# Designing a helical minibinder against an anti-sigma factor antagonist

The target is an anti-sigma factor antagonist from an Ignavibacteria bacterium, possibly one domain of the full protein. The site is a mostly helical surface with adjoining loops, mixing nonpolar side chains with small polar ones and two arginines.

Target sequence: MTENEQITERLVDETLIVALSGQFTGGEESEAFQTVLQRALVNGSKTVVVDLERVAYINSSFIGGLLAAHTSISRKGGAIVLCNVPEALQQILHVTRLDNVFDSYSSVDEALDAHNNDQ

Starting binder, 67 residues: SKSAEKKAELKKIIKEHQKIFQKLLKKLKTTDDEEEIAKLLKEIPKLLKLMFDAPQEILKAEKKQDQ

Predicted structure:
Amino acid sequence: MTENEQITERLVDETLIVALSGQFTGGEESEAFQTVLQRALVNGSKTVVVDLERVAYINSSFIGGLLAAHTSISRKGGAIVLCNVPEALQQILHVTRLDNVFDSYSSVDEALDAHNNDQ
Amino acid sequence: SKSAEKKAELKKIIKEHQKIFQKLLKKLKTTDDEEEIAKLLKEIPKLLKLMFDAPQEILKAEKKQDQ
Repeated sequence: MTENEQITERLVDETLIVALSGQFTGGEESEAFQTVLQRALVNGSKTVVVDLERVAYINSSFIGGLLAAHTSISRKGGAIVLCNVPEALQQILHVTRLDNVFDSYSSVDEALDAHNNDQ
Repeated sequence: SKSAEKKAELKKIIKEHQKIFQKLLKKLKTTDDEEEIAKLLKEIPKLLKLMFDAPQEILKAEKKQDQ
């Protein structure tokens, strides 16, 4: 399960919502997040929505792990998407063109509407 | 100033590596070869360290005023 309050999970139908808070820089918190993503991959989740509203900082180790998980999930027909991306992080994603890799939405509800629902 | 000159240099480095990075990302999306996927996932983080971490340090330094 997630290690502490930095990561919360909520399942809505076949979509896993993962809310992150604080800093993710490759330590135990990032390993806990990777465990959540691996569980979603094994369970065949269609979509993982990563909510970044309360994230203060992430680094290249976190992004590299996210990209690897995205690649694995995408090969199985799933998706990892972002929402509530803080402005500072949006600037970095834009400069690196990672905004072409990850779809992002302005809220969890918009992400759910876009990717929800094999009813 | 020194900070503005450092920021300009960093943007140039990022732009120079961005073409390589985009080619690797495109190949990652299109290849079915598991060995190639593994190789790409080893190489991409090296570029990310230059392109992702360095810009964040620049933005952090700009928010700190001298003094």

All structures and binding outcomes here are computed predictions, with no affinity measurements behind them.

The binder starts with two helices against the site. Helix 1 runs past target V95, T96, R97 and L98, while helix 2 reaches from target R75 across A68 and L67 to I63, S60 and I92. Each mutant is compared with the parent sequence, meaning the best design so far. Replacements always refer to the binder.

## Position 52 and the surface around target I63

The first mutant is L28->M + F52->S, and predicted binding is weaker. In the parent, L28 rests on target L67, while F52 spreads across target I58, N59, S60, I63, L89 and I92. The mutant has no reliable docked arrangement, so its contacts cannot be read. Trading a broad aromatic ring for a small hydroxyl group plausibly leaves that patch uncovered, although L28->M may contribute.

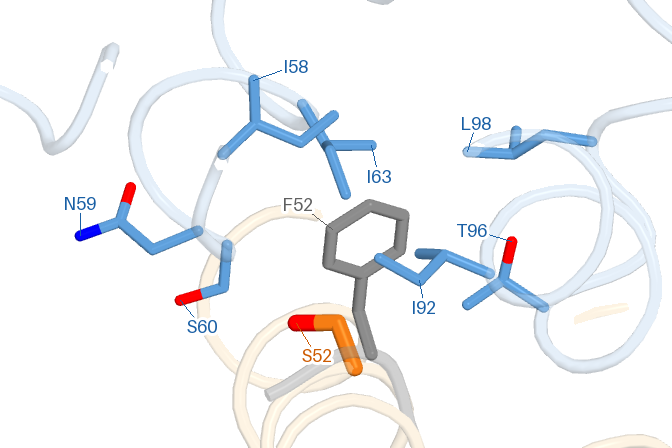
F52->S near target I58, I63 and I92, with the old side chain in gray, the new one in orange and target residues in blue. Only one of the repeated predictions is pictured each time, with dashes for its possible hydrogen bonds; the text counts only contacts that most of the models share.

With F52->M + P55->H, predicted binding is much stronger. M52 retains target N59, S60, I63 and I92 while giving up I58 and L89. H55 reaches target V95, where proline had no lasting contact. Elsewhere, binder Q18 gains a hydrogen bond to target R97, while binder Q22 and D53 lose theirs to target T96 and S60. Flexible methionine may fit the patch more easily, and removing proline may steady the helix, but the two effects cannot be separated. This becomes the parent sequence.

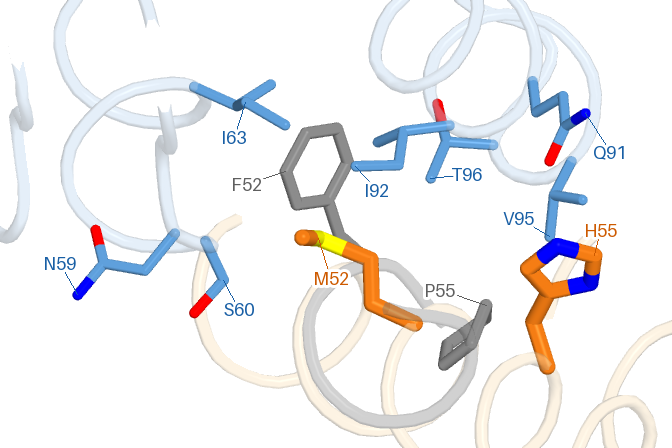
F52->M + P55->H beside target S60, I63, I92 and V95.

## The middle of the two helices

F21->Y + L48->S is expected to hurt. Binder F21 lies against target T96 and L98, whereas tyrosine touches T96 and R97. Serine at 48 keeps target I63 but loses T96. Both replacements put a hydroxyl into a fairly nonpolar region, and the smaller side chain at 48 probably leaves space unfilled. The parent is kept.

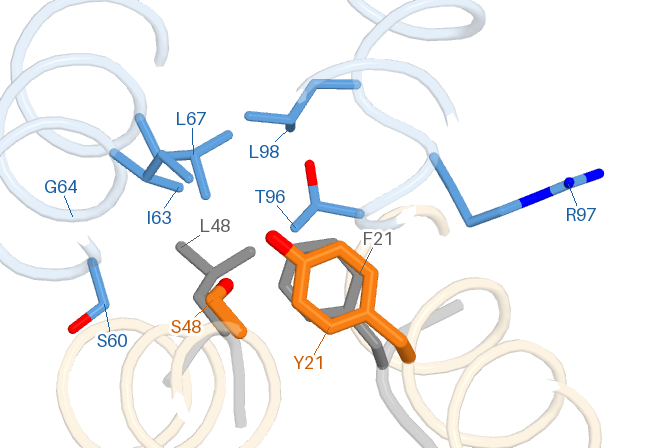
F21->Y + L48->S among target I63, T96, R97 and L98.

Predicted binding is about the same with L25->E + L28->M + L48->I, so the parent stays. Position 25 moves from target L67 to V101. M28 touches target L67 as well as T71, but loses the backbone hydrogen bond to R75. I48 keeps target I63 and exchanges T96 for S60. The changes may offset one another; at least in this combination, a charge at 25 is tolerated.

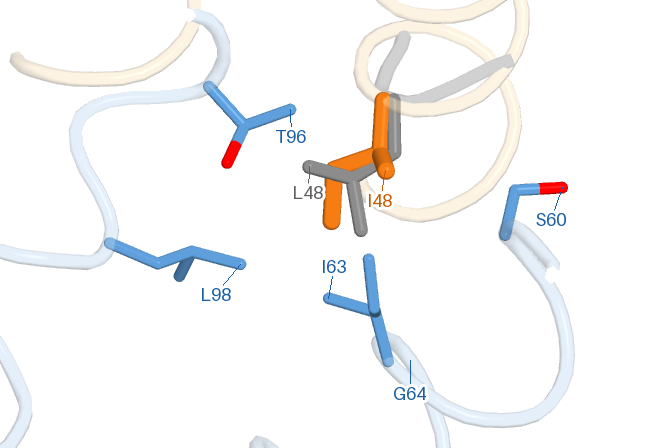
L48->I with target S60, I63, T96 and L98.

L41->K + M51->G is expected to hurt badly. The parent sets L41 against target A68 and M51 against target T96, but the mutant cannot be placed on the target with confidence. Lysine brings a charge to a nonpolar contact, while glycine removes a side chain and tends to loosen a helix. Either could account for the loss.

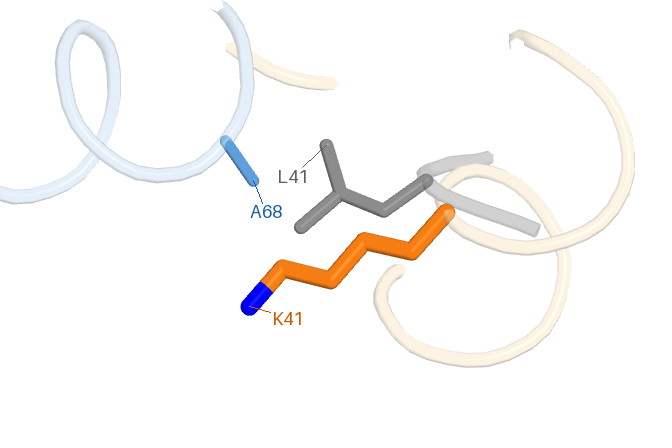
L41->K next to target A68.

For Q22->F + L48->I, predicted binding is weaker. F22 keeps the glutamine's contact with target R97 and adds N100. I48 again swaps target T96 for S60, and binder F21 loses T96 too. Since L48->I also appears in a neutral mutant, a ring in the polar surroundings of 22 is a reasonable suspect, though the contacts do not settle it.

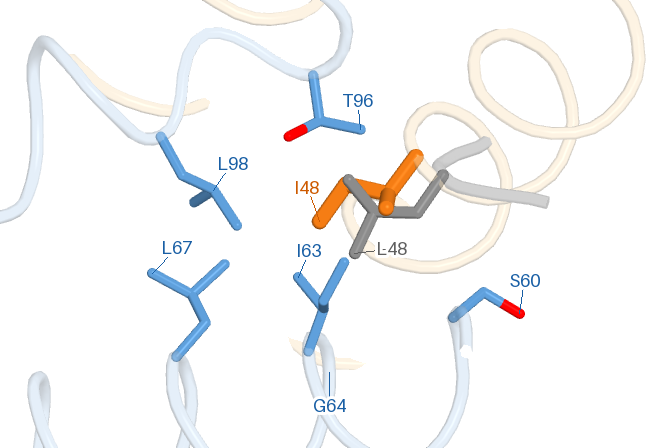
L48->I near target S60, I63, L67 and T96.

L28->M + L48->A also makes predicted binding weaker. M28 only grazes target L67, T71 and R75, where leucine sat against T71 and made a backbone hydrogen bond to R75. A48 touches target S60 and I63 but no longer reaches T96. As with serine, a short side chain at 48 seems to leave too much room.

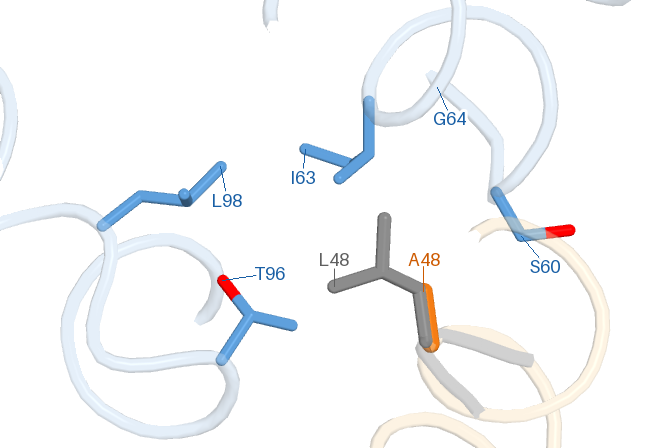
L48->A with target S60, I63 and T96.

## Facing target V95 to L98

The next mutant, K2->S + F21->Q, is expected to help a great deal. Position 2 has no persistent target contact with either residue. At 21, the ring's packing against target T96 and L98 gives way to a hydrogen bond with the T96 backbone. Binder L28 and L41 both gain target L67, and binder L25 gains R97. A slimmer side chain that satisfies a backbone polar group may let the helices settle closer. That makes Q21 the likelier cause, although it is never tested alone. Both replacements carry forward.

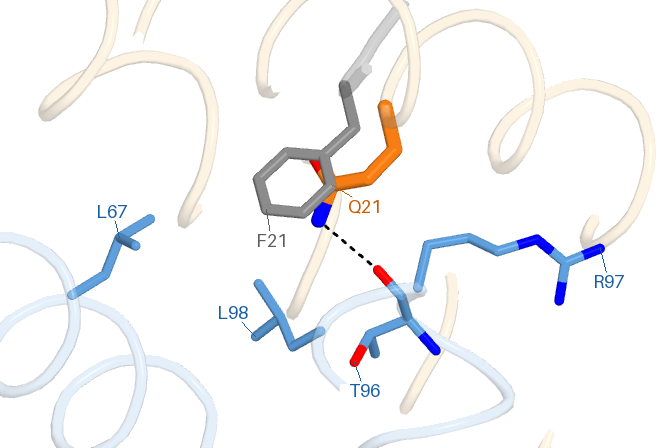
F21->Q beside target T96, R97 and L98.

P45->E + L48->I + M51->L gives stronger predicted binding and becomes the parent sequence. P45 only brushes target S60 and G64, whereas E45 lies against S61. I48 adds target S60 to the leucine's I63, T96 and L98, and L51 touches V95 as well as T96. Binder D32 also gains a backbone hydrogen bond to target R75. Losing another helical proline and covering more nonpolar surface could both matter. L48->I brought no gain in its earlier combinations, so it cannot simply take the credit.

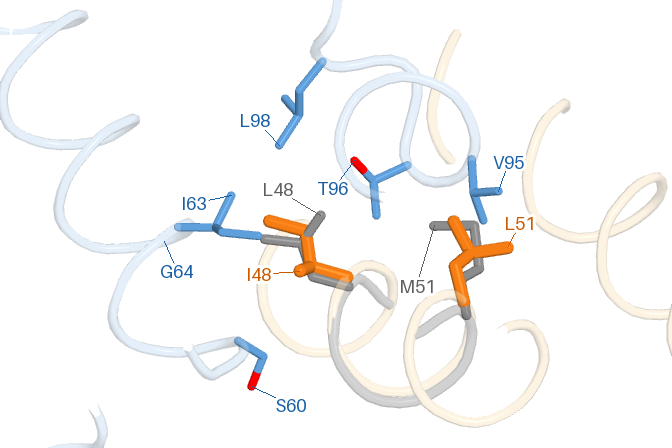
L48->I + M51->L against target S60, I63, V95, T96 and L98.

## The binder's outer surface and the patch around target L67

S1->P + K39->E + A54->Y leaves predicted binding essentially unchanged. None of these positions holds a contact with the target before or after, which probably explains why even a charge reversal and a new ring go unnoticed. They are not carried forward.

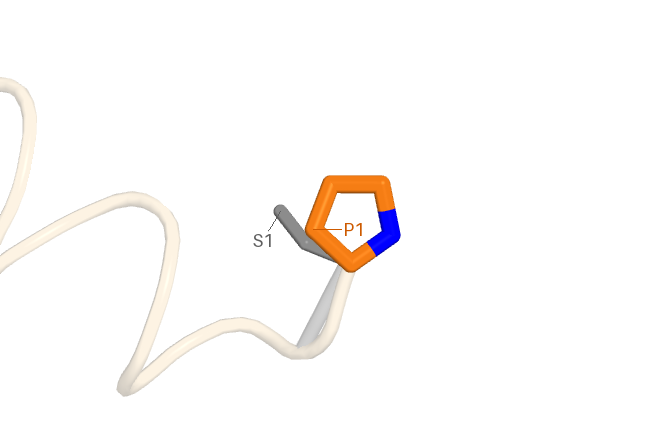
S1->P, with no target residue close enough to draw.

Predicted binding is much weaker with L25->A + L41->V. L25 spans target R97, L98 and V101, and alanine loses all three. V41 keeps target A68 but touches G64 in place of L67. Farther along helix 2, binder L51 loses target V95 and binder M52 loses I63. Shortening both side chains seems to loosen the interface well beyond them. Given the earlier tolerance of glutamate, length may matter more than hydrophobicity at 25.

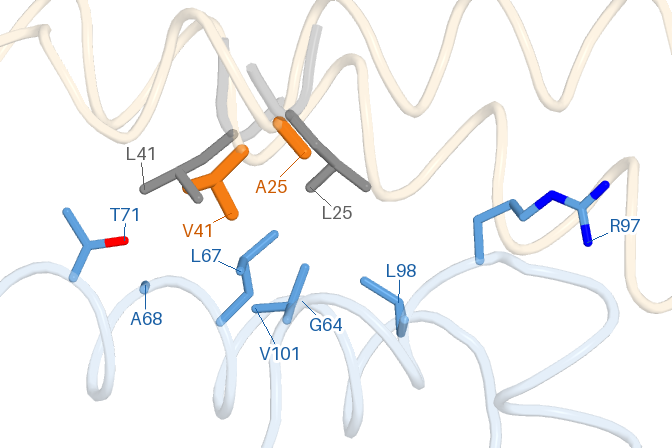
L41->V + L25->A near target L67, A68, R97, L98 and V101.

## Target R97 and exposed binder positions

Q22->D + E35->K + K42->A makes no clear difference to predicted binding. D22 still lies against target R97 and now forms a salt bridge with it, while positions 35 and 42 stay out of contact. Binder Q21 also comes to touch R97, but binder Q18 loses its hydrogen bond to that arginine. One polar interaction appears to substitute for another.

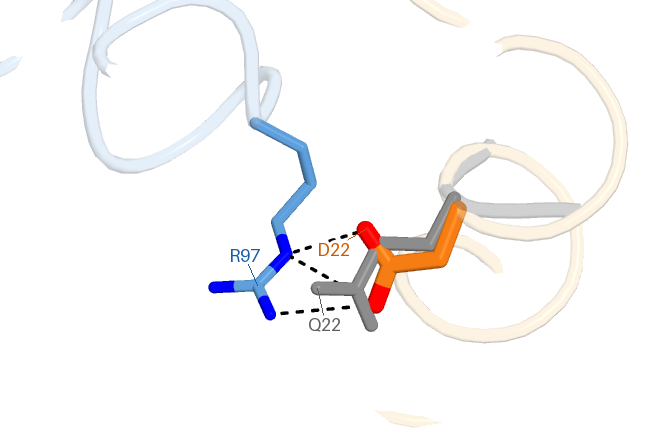
Q22->D beside target R97.

With Q22->D + L47->N + A54->Y, predicted binding again holds level. The salt bridge to target R97 replaces the glutamine's packing, and the hydrogen bond from binder Q18 to R97 disappears. Neither 47 nor 54 engages the target in either form, so L47, despite being nonpolar, does not appear to be an interface residue.

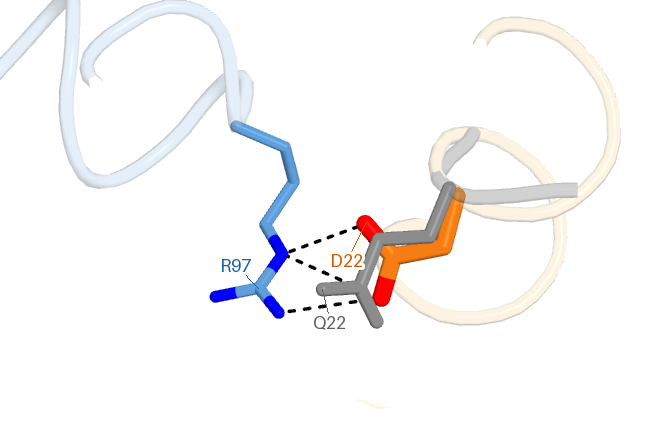
Q22->D and its target neighbor R97.

E16->K + Q22->D is expected neither to help nor to hurt. Position 16 remains clear of the target. D22 makes the same salt bridge, with the same loss at binder Q18, and binder L51 slips off target V95. An exposed ion pair competes with water and often adds little, which fits all three aspartate mutants. The parent keeps Q22.

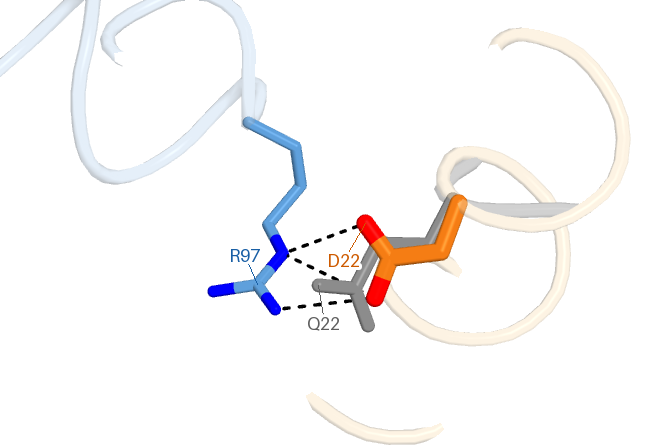
Q22->D with target R97.

K46->A + K64->I has no appreciable effect on predicted binding. Neither lysine has a lasting target contact, and neither replacement makes one. Removing these two positive charges appears unimportant to the interface, and the parent is retained.

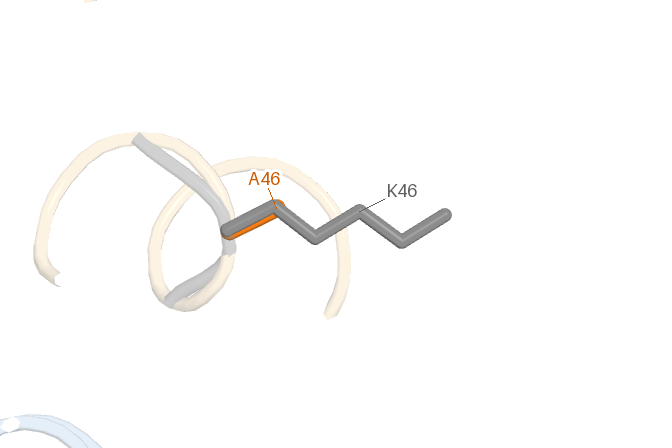
K46->A, with no target residue near enough to show.

## Position 48 and its neighbors

L41->A + I48->R + L51->M makes predicted binding far weaker. In the parent, L41 covers target L67 and A68, I48 sits among target S60, I63, T96 and L98, and L51 meets target V95 and T96. No trustworthy complex emerges for the mutant. Methionine served at 51 in earlier parents, so the likelier problems are the shortened side chain at 41 and a large charged one in the nonpolar center.

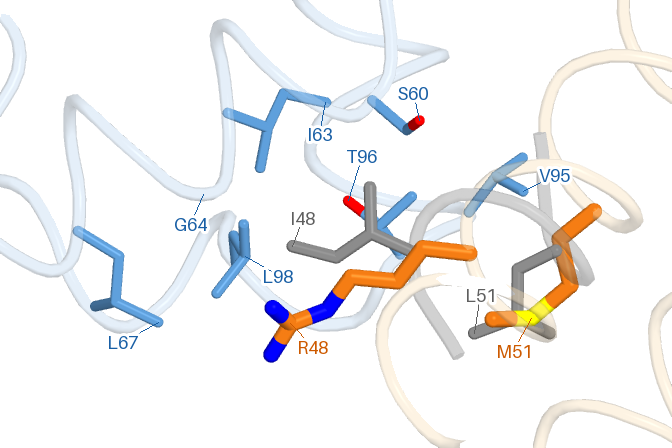
I48->R + L51->M near target I63, V95, T96 and L98.

A large drop in predicted binding follows L25->F + I48->P. The binding mode becomes too uncertain to say what remains of L25's contacts with target R97, L98 and V101, or of the central contacts at 48. Proline could distort helix 2 where it meets the target, and phenylalanine could crowd position 25. Neither explanation is tested separately.

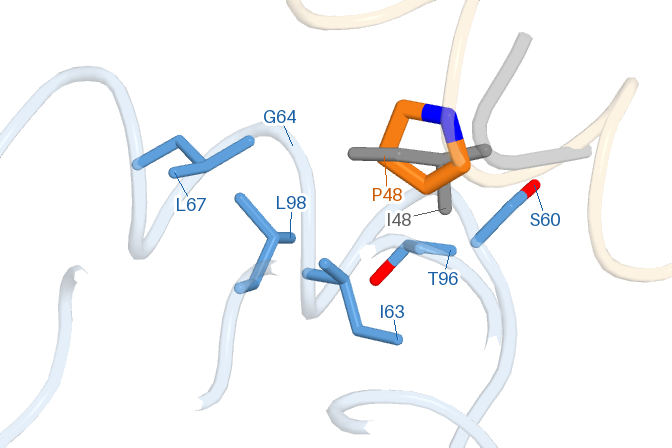
L25->F's partner replacement, I48->P, among target S60, I63, T96 and L98.

Q18->W + I48->A is expected to hurt severely. W18 lies against target H94, V95 and R97 and retains the hydrogen bond to the V95 backbone, but loses the glutamine's bond to R97. A48 holds only target T96, giving up S60, I63 and L98. Both mutants with alanine at 48 fare worse, suggesting that extra surface at the edge does not make up for a gap in the center, though tryptophan may carry its own cost.

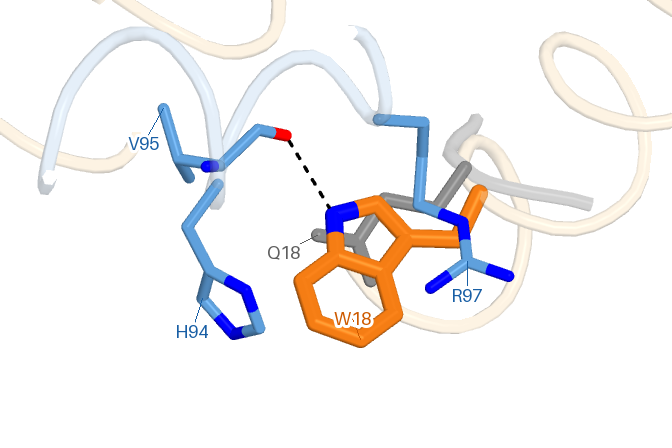
Q18->W beside target H94, V95 and R97.

## The rim of the site

Predicted binding stays about where it is with L28->W + E45->K + H55->Y. W28 keeps target L67, adds H70 and V101, and hydrogen bonds to T71, which leucine simply rested against. K45 touches target G64 instead of S61, and Y55 keeps the histidine's contact with target V95. Binder L41 shifts from target A68 to T71. The rim seems to accept larger rings and a reversed charge without net benefit, so the parent stands.

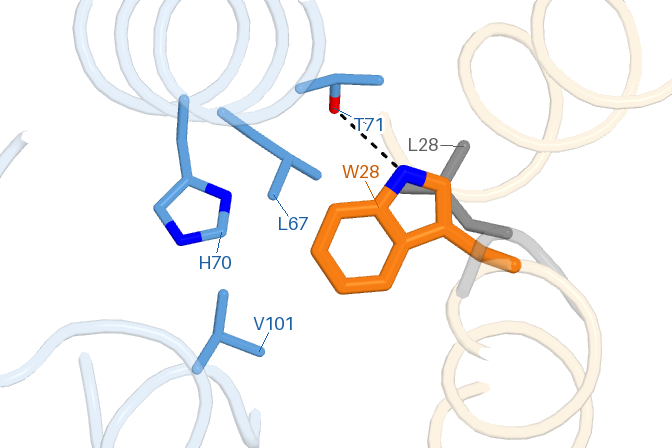
L28->W with target L67, H70, T71 and V101.

## What this target wants from a binder

The best design carries K2->S + F21->Q + P45->E + L48->I + M51->L + F52->M + P55->H. Its predicted binding is much stronger than that of the starting binder, and its interface is modelled with confidence.

Best design: SSSAEKKAELKKIIKEHQKIQQKLLKKLKTTDDEEEIAKLLKEIEKLIKLLMDAHQEILKAEKKQDQ

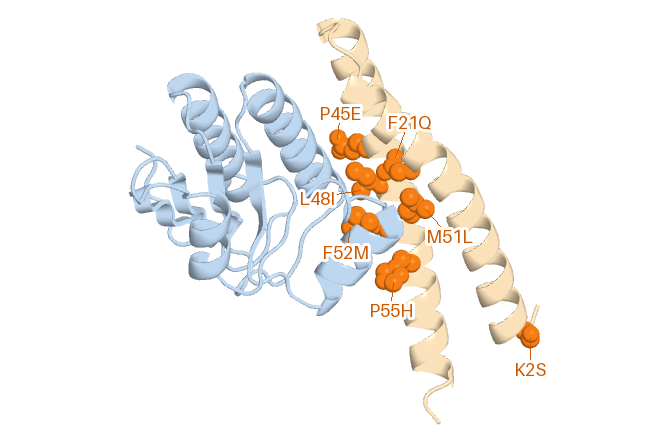
The whole complex, with the target in pale blue, the binder in pale orange and side chains that differ from the start as orange spheres.

The predictions favor a strip of medium-sized nonpolar side chains along binder helix 2. L41 and I44 cover target L67, leucine or isoleucine at 48 fills the space between target I63, T96 and L98, L51 meets target V95 and T96, and M52 covers target I63 and I92. The favored design also replaces the prolines at 45 and 55 with residues that reach target S61 and V95.

On helix 1, the predictions favor glutamines at 18 and 21 that hydrogen bond to the target backbone at V95 and T96. Position 22 suits a polar side chain beside target R97, with no predicted gain from a salt bridge. Position 25 appears to need enough length to reach target V101, while 28 accepts leucine or something larger near target L67 and T71.

The replacements to avoid, judging from combinations that cannot assign individual blame, are small, charged or helix-breaking residues at 48, shorter or charged ones at 41, alanine at 25, glycine at 51 and serine at 52. Changes confined to positions away from the target leave predicted binding about the same.